An arginine set between a proline and a leucine marks the loop of the binding site on this target, a bacterial DUF1778 domain-containing protein. The starting 73-residue minibinder lay across that loop and the neighbouring helices. All structures and binding effects described here were computed, and none was measured.

Target: MATTVNFTGAVDRDLLKRAKIIAAKTDTSVNALFNAELRHLVETFEAAEATGNQNYRRLLDFSLGRLAGDEAMRALGIDSEEDLFLLMAQAHLPMPRLPDAVTGDMVEQLKSLAG

Starting binder: MSIKERLKEELKEEIEFLLEEDEDISLPEAVVYASNYLFFPELQRRFFRNYKKFLKRYGSGGSIDEIVDYLFQ

Computed backbone of the complex, before any changes:
Amino acid sequence: MATTVNFTGAVDRDLLKRAKIIAAKTDTSVNALFNAELRHLVETFEAAEATGNQNYRRLLDFSLGRLAGDEAMRALGIDSEEDLFLLMAQAHLPMPRLPDAVTGDMVEQLKSLAG
Amino acid sequence: MSIKERLKEELKEEIEFLLEEDEDISLPEAVVYASNYLFFPELQRRFFRNYKKFLKRYGSGGSIDEIVDYLFQ
Repeated sequence: MATTVNFTGAVDRDLLKRAKIIAAKTDTSVNALFNAELRHLVETFEAAEATGNQNYRRLLDFSLGRLAGDEAMRALGIDSEEDLFLLMAQAHLPMPRLPDAVTGDMVEQLKSLAG
Repeated sequence: MSIKERLKEELKEEIEFLLEEDEDISLPEAVVYASNYLFFPELQRRFFRNYKKFLKRYGSGGSIDEIVDYLFQ
């Protein structure tokens, strides 16, 4: 049995709301879902390193925002954004996200135009 | 159904979900948040530019279907 420790972090509000719905539907907890996803990330990364599989590492770098989409596509040997989306879904990796300040500014500009 | 068409449907469904679940959210907010949830920054920036163009040309009365189709151009 592994020893657990408490972790405190900020979470996207909508993401947490959706995670609570999933937890309720699957009769589990948000904490259990979080630990399962973290385990998946760690174990998948370690397995990819052990086999020399560079594709997962490239997808992870993209997920973390360390590669732009065109850089990731070149590294993976693919030529479409749709293929990149599929590879990320297959790897169970979240898309990289724009900072909240950037999306907030986008919303303000669009609301001003919508009037 | 093509991958592009599936992605359009996912975006439409996410926008509709956000509007249904949050009574205070505006359509522009739902579009930005849904695209940020589903897609990566380069595509999200393209959608932002296209949505601005849509609003300038056609105004705020467009349907979700019309908006999403325009975003993917």

Each mutant was made from the working design, the best so far, and compared with it. Mutations are always in the binder.

## Mutant 1: Gln44Val

Gln44Val made the predicted interaction stronger. Both side chains, in binder helix 3, touched Leu98 in the target's loop, but valine probably suited that greasy neighbour better than a polar amide did. Binder Asn36 and Arg45 also closed on Leu98, and the mutation was kept.

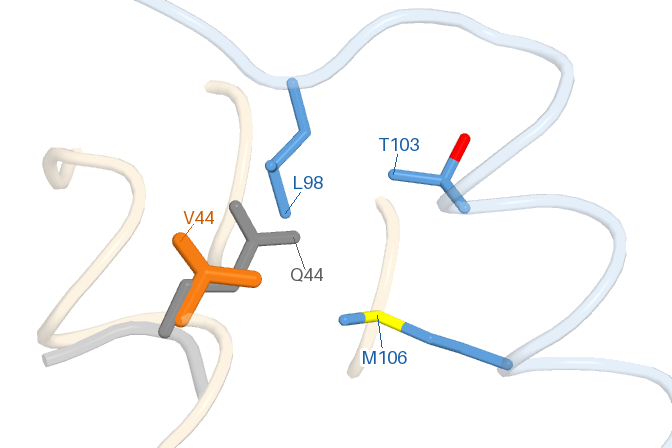
Gln44Val beside target Leu98, Thr103 and Met106, with the old side chain gray, the new one orange and the target blue. Only one of the repeated predictions is pictured each time, with dashes for its possible hydrogen bonds; the text goes by what most predictions agree on, which may be fewer bonds.

## Mutant 2: Phe40Ser

According to the prediction, Phe40Ser left the binder worse at holding the target. From a binder loop, the ring had reached target Phe62, Glu81, Leu84, Phe85, Met95 and Pro96. Serine found no steady partner, and binder Leu7 and Phe39 also lost Phe85. In this background, apparently, nothing made up for the lost hydrophobic packing.

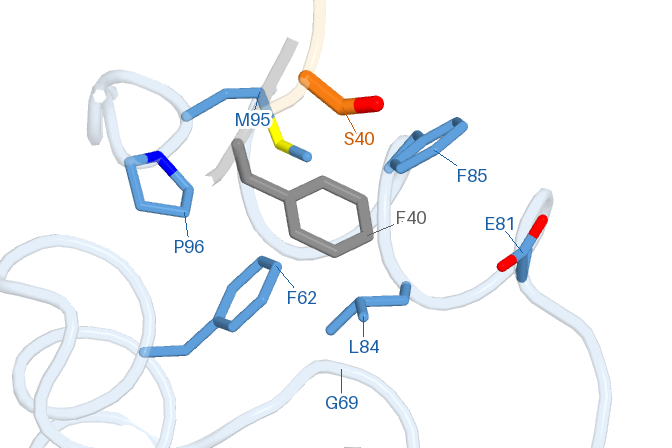
Phe40Ser with target Phe62, Glu81, Leu84, Phe85, Met95 and Pro96.

## Mutant 3: Leu7Ala

Computed affinity after Leu7Ala stood below that of the working design. Leucine, in helix 1, had rested against target Phe85, and alanine was presumably too short to reach it. Binder Phe39 lost that ring too.

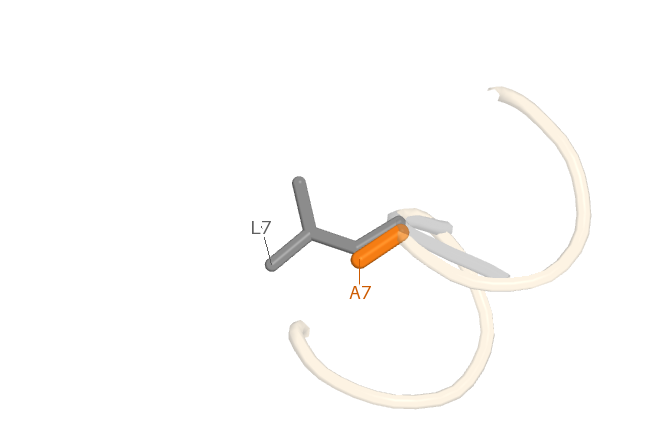
Leu7Ala, with the old binder laid onto the new pose and no target residue near enough to draw.

## Mutant 4: Glu42Lys

Glu42Lys was modelled as probably looser. The helix 3 glutamate had touched target Ala68 and hydrogen-bonded to the Gly69 backbone, despite the like charge of Asp70 nearby. Lysine made no lasting contact, so removing the repulsion seemed not to repay the lost bond.

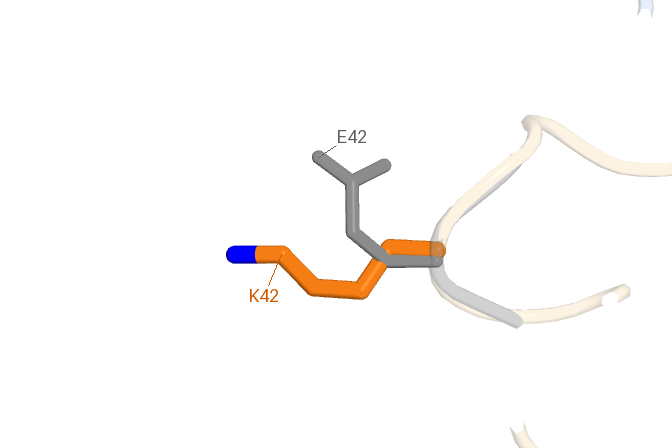
Glu42Lys, with the old binder superposed on the new pose and no target residue in range.

## Mutant 5: Glu42Arg + Arg45His

Set against the working design, Glu42Arg + Arg45His showed inferior predicted binding. Arg42 traded the Gly69 bond for a salt bridge with target Glu81, while His45 kept target Leu98 and added Met106. Binder Phe40 lost target Leu84 and Pro96. The new contacts may not have covered the losses, but neither mutation could be blamed individually.

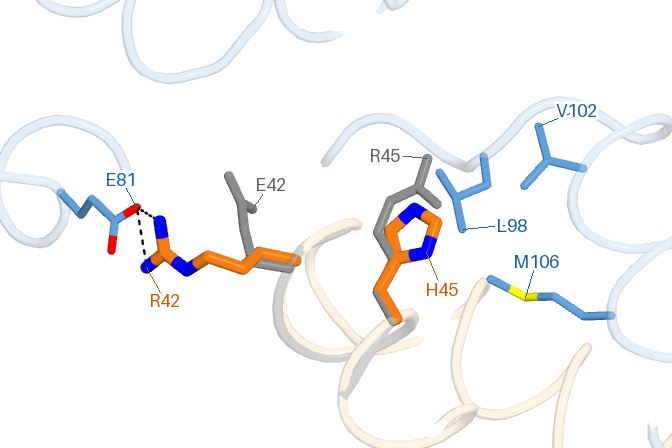
Glu42Arg + Arg45His with target Glu81, Leu98, Val102 and Met106, the old binder laid onto the new pose.

## Mutant 6: Lys4Val

Lys4Val weakened the computed interaction. The helix 1 lysine had lain against target Glu82, which valine only grazed. A long, positive side chain plausibly suited that acidic neighbour better.

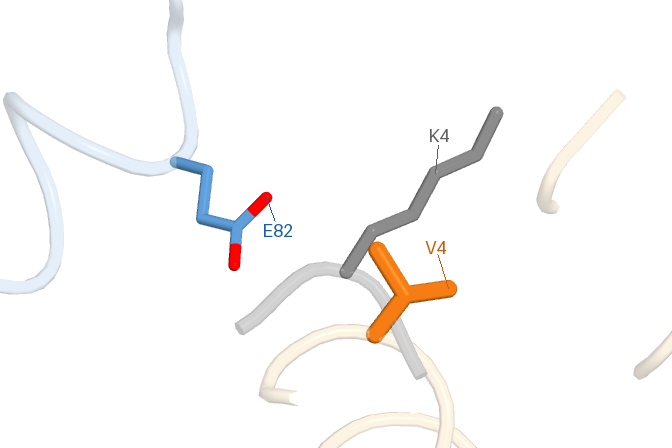
Lys4Val beside target Glu82.

## Mutant 7: Ile3Ala

With Ile3Ala, the binder was predicted to hold the target less well. Isoleucine, at the start of helix 1, had covered target Glu82 and Leu86. Alanine scarcely reached either, suggesting that a methyl group was too little here.

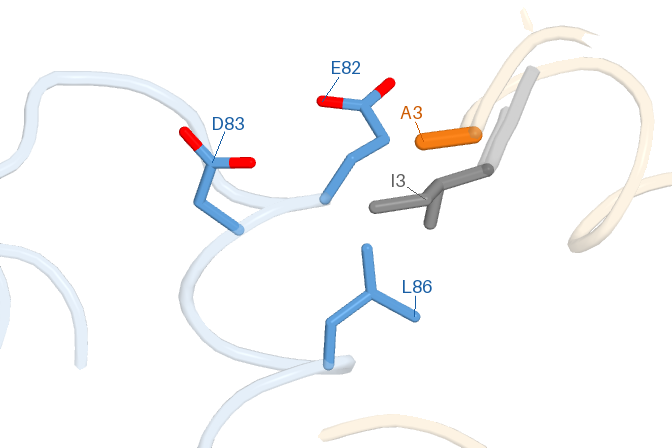
Ile3Ala with target Glu82, Asp83 and Leu86.

## Mutant 8: Leu7Met

Expected affinity after Leu7Met rose above that of the working design. Methionine kept leucine's contact with target Phe85 and extended to Glu82. Its longer, flexible chain probably fitted along that helix better while staying nonpolar against the ring. It joined Val44 in the working design.

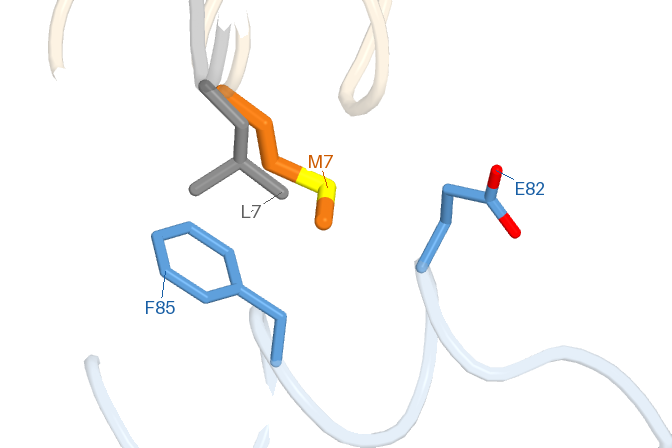
Leu7Met against target Glu82 and Phe85.

## Mutant 9: Val32Ile

Val32Ile was probably indistinguishable from the working design in modelled binding. The helix 2 valine already met target Thr103, Met106 and Val107. Isoleucine added Leu110 without evident benefit, so valine stayed.

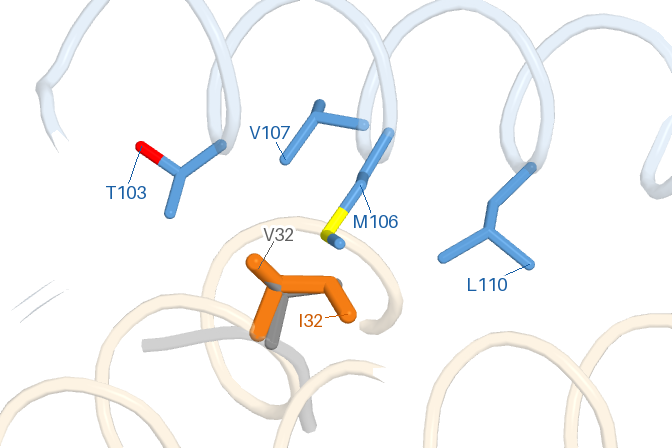
Val32Ile among target Thr103, Met106, Val107 and Leu110.

## Mutant 10: Pro41Ala + Leu55Met

Predicted binding of Pro41Ala + Leu55Met was far inferior. Pro41, at the start of helix 3, had sat against target Pro96 and Leu98, and Leu55 against Leu110, Leu113 and Ala114. The mutant could not be placed reliably on the target, so its contacts offered no explanation. Losing proline's rigidity or leucine's branched shape could have been responsible.

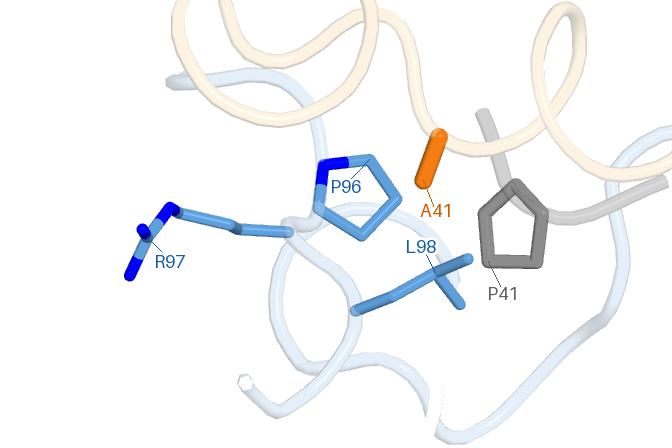
Pro41Ala with target Pro96, Arg97 and Leu98.

## Mutant 11: Tyr51Val

Tyr51Val made the computed interaction neither stronger nor weaker. Valine still touched target Leu110 from helix 3, so the aromatic ring seemed dispensable, while other contacts came and went. Tyrosine was retained.

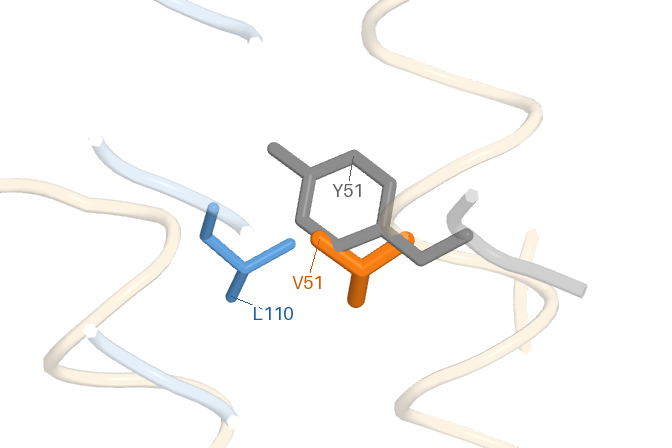
Tyr51Val beside target Leu110.

## Mutant 12: Pro28Lys

The prediction had Pro28Lys no better or worse at holding the target. The helix 2 proline had touched target Leu110 and Lys111. Lysine kept Leu110 and hydrogen-bonded to its backbone and that of Gly115, but binder Leu55 and Ser60 lost target Ala114. The exchange may have been even, and it was not adopted.

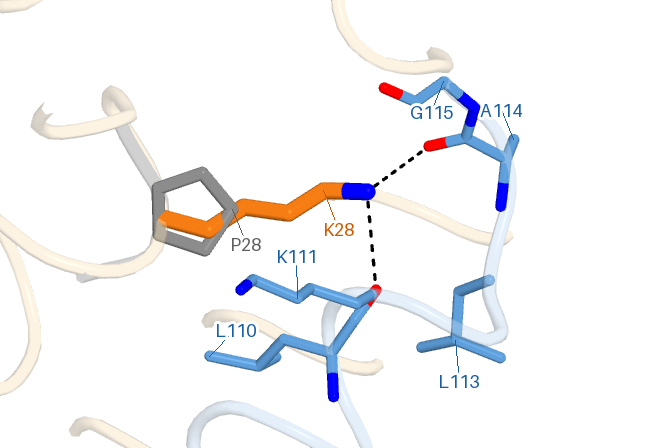
Pro28Lys with target Leu110, Lys111, Leu113, Ala114 and Gly115.

## Mutant 13: Ile3Val + Phe40Ser

Modelled affinity after Ile3Val + Phe40Ser stood above that of the working design. Val3 kept target Glu82 but released Leu86. Ser40 gave up the ring's broad packing and hydrogen-bonded to target Glu81, which lost its salt bridge to binder Arg46. Target Arg18 gained a salt bridge with binder Glu14 and contacts with binder Phe17 and Tyr37.

Phe40Ser had lowered predicted binding earlier, when it made no such hydrogen bond and position 7 was still leucine. Its effect therefore seemed to depend on context, perhaps on how helix 1 sat. Ile3Val was never tried alone, so neither mutation could take the credit. Both were carried forward.

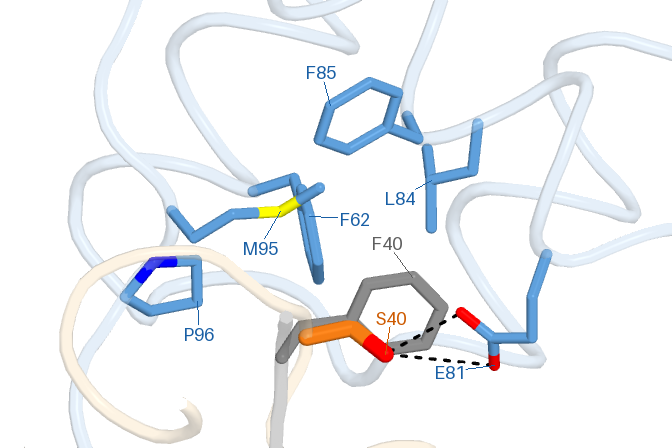
Phe40Ser with target Phe62, Glu81, Leu84, Phe85, Met95 and Pro96.

## Mutant 14: Lys52Asn + Lys56Arg

Lys52Asn + Lys56Arg was predicted to bind about as tightly as the working design. Both helix 3 positions touched target Leu113 before and after, probably through their carbon stems, leaving the polar tips less important. The lysines stayed.

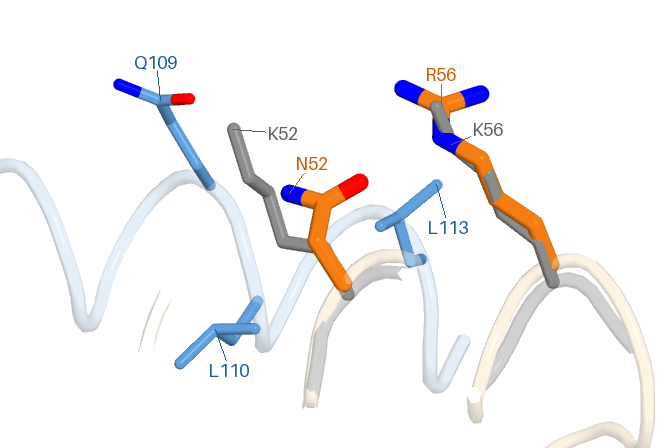
Lys52Asn + Lys56Arg near target Gln109, Leu110 and Leu113.

## Mutant 15: Arg6Lys

Arg6Lys proved indistinguishable from the working design in computed binding. The helix 1 arginine had only brushed target Phe85, Leu86 and Ala89, and lysine made no persistent contact. There was apparently little to lose, and arginine remained.

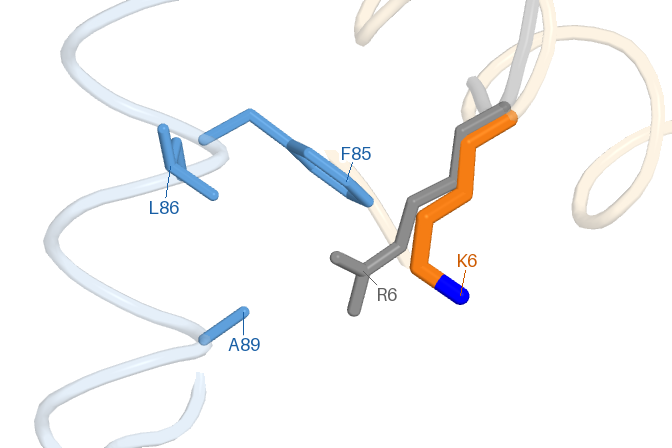
Arg6Lys near target Phe85, Leu86 and Ala89.

## Mutant 16: Met7His

Met7His made the predicted interaction much weaker. Histidine held neither target Glu82 nor Phe85, and binder Val44 lost target Met106. A rigid, polar ring presumably could not follow the surface as methionine had. Like the alanine result, this pointed to a need for nonpolar reach.

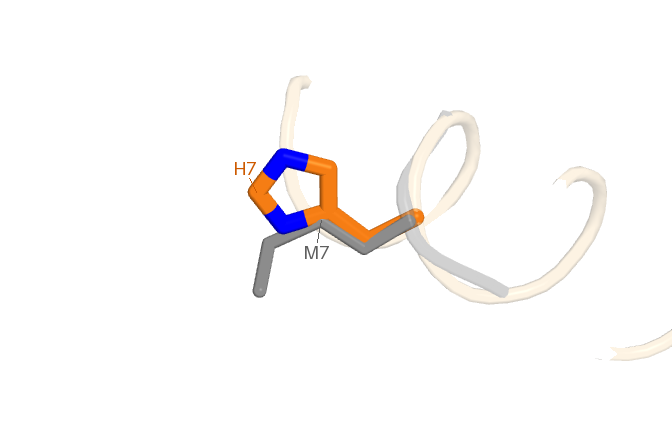
Met7His, with the old binder laid onto the new pose and no target residue close enough to show.

## Mutant 17: Lys52Glu

According to the prediction, Lys52Glu left the binder's hold on the target about the same. Glutamate kept the contact with target Leu113 and added a hydrogen bond to Gln109, perhaps too exposed to water to count for much. Lysine was kept.

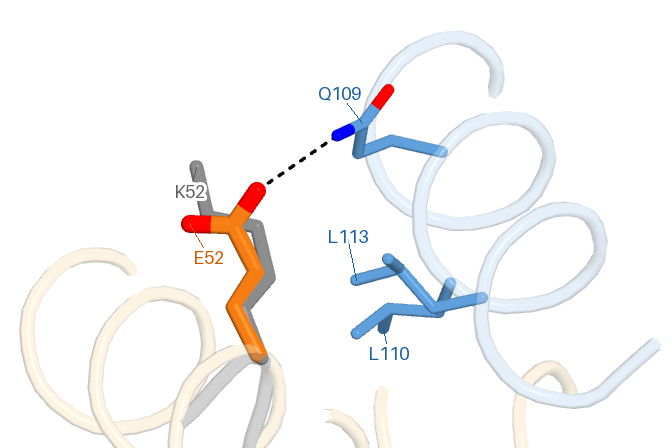
Lys52Glu with target Gln109, Leu110 and Leu113.

## The final design

The best design was mutant 13, carrying Ile3Val + Leu7Met + Phe40Ser + Gln44Val. It had a confidently modelled interface and was predicted to bind far better than the starting design.

Final binder: MSVKERMKEELKEEIEFLLEEDEDISLPEAVVYASNYLFSPELVRRFFRNYKKFLKRYGSGGSIDEIVDYLFQ

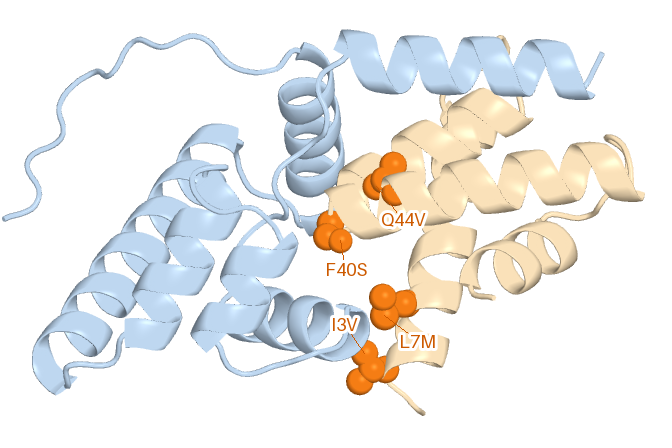
The final complex, with the target pale blue, the binder pale orange and the side chains changed from the start as orange spheres.

## What the target wanted

The predictions favored nonpolar side chains at two places: a long, flexible methionine at binder position 7 against target Phe85, and a compact valine at 44 against target Leu98. Near target Glu82, they favored lysine at 4 and more than a methyl group at 3. Serine at 40, bonded to target Glu81, was favored only alongside Val3 and Met7.

Binder Val32, Phe48, Tyr51 and Leu55 covered the target's hydrophobic stretch from Met106 to Leu113. Binder Asn36 bonded to the loop backbone, and Glu14, Glu21 and Glu29 paired with target Arg18, Lys17 and Lys111, though those three glutamates, Asn36 and Phe48 were never varied. The substitutions tried at 6, 28, 32, 51, 52 and 56 made little predicted difference, even when they added contacts.

The predictions argued against alanine or histidine at 7, alanine at 3, valine at 4, a positive charge at 42 in either form tried, and replacing Pro41 and Leu55 together with alanine and methionine.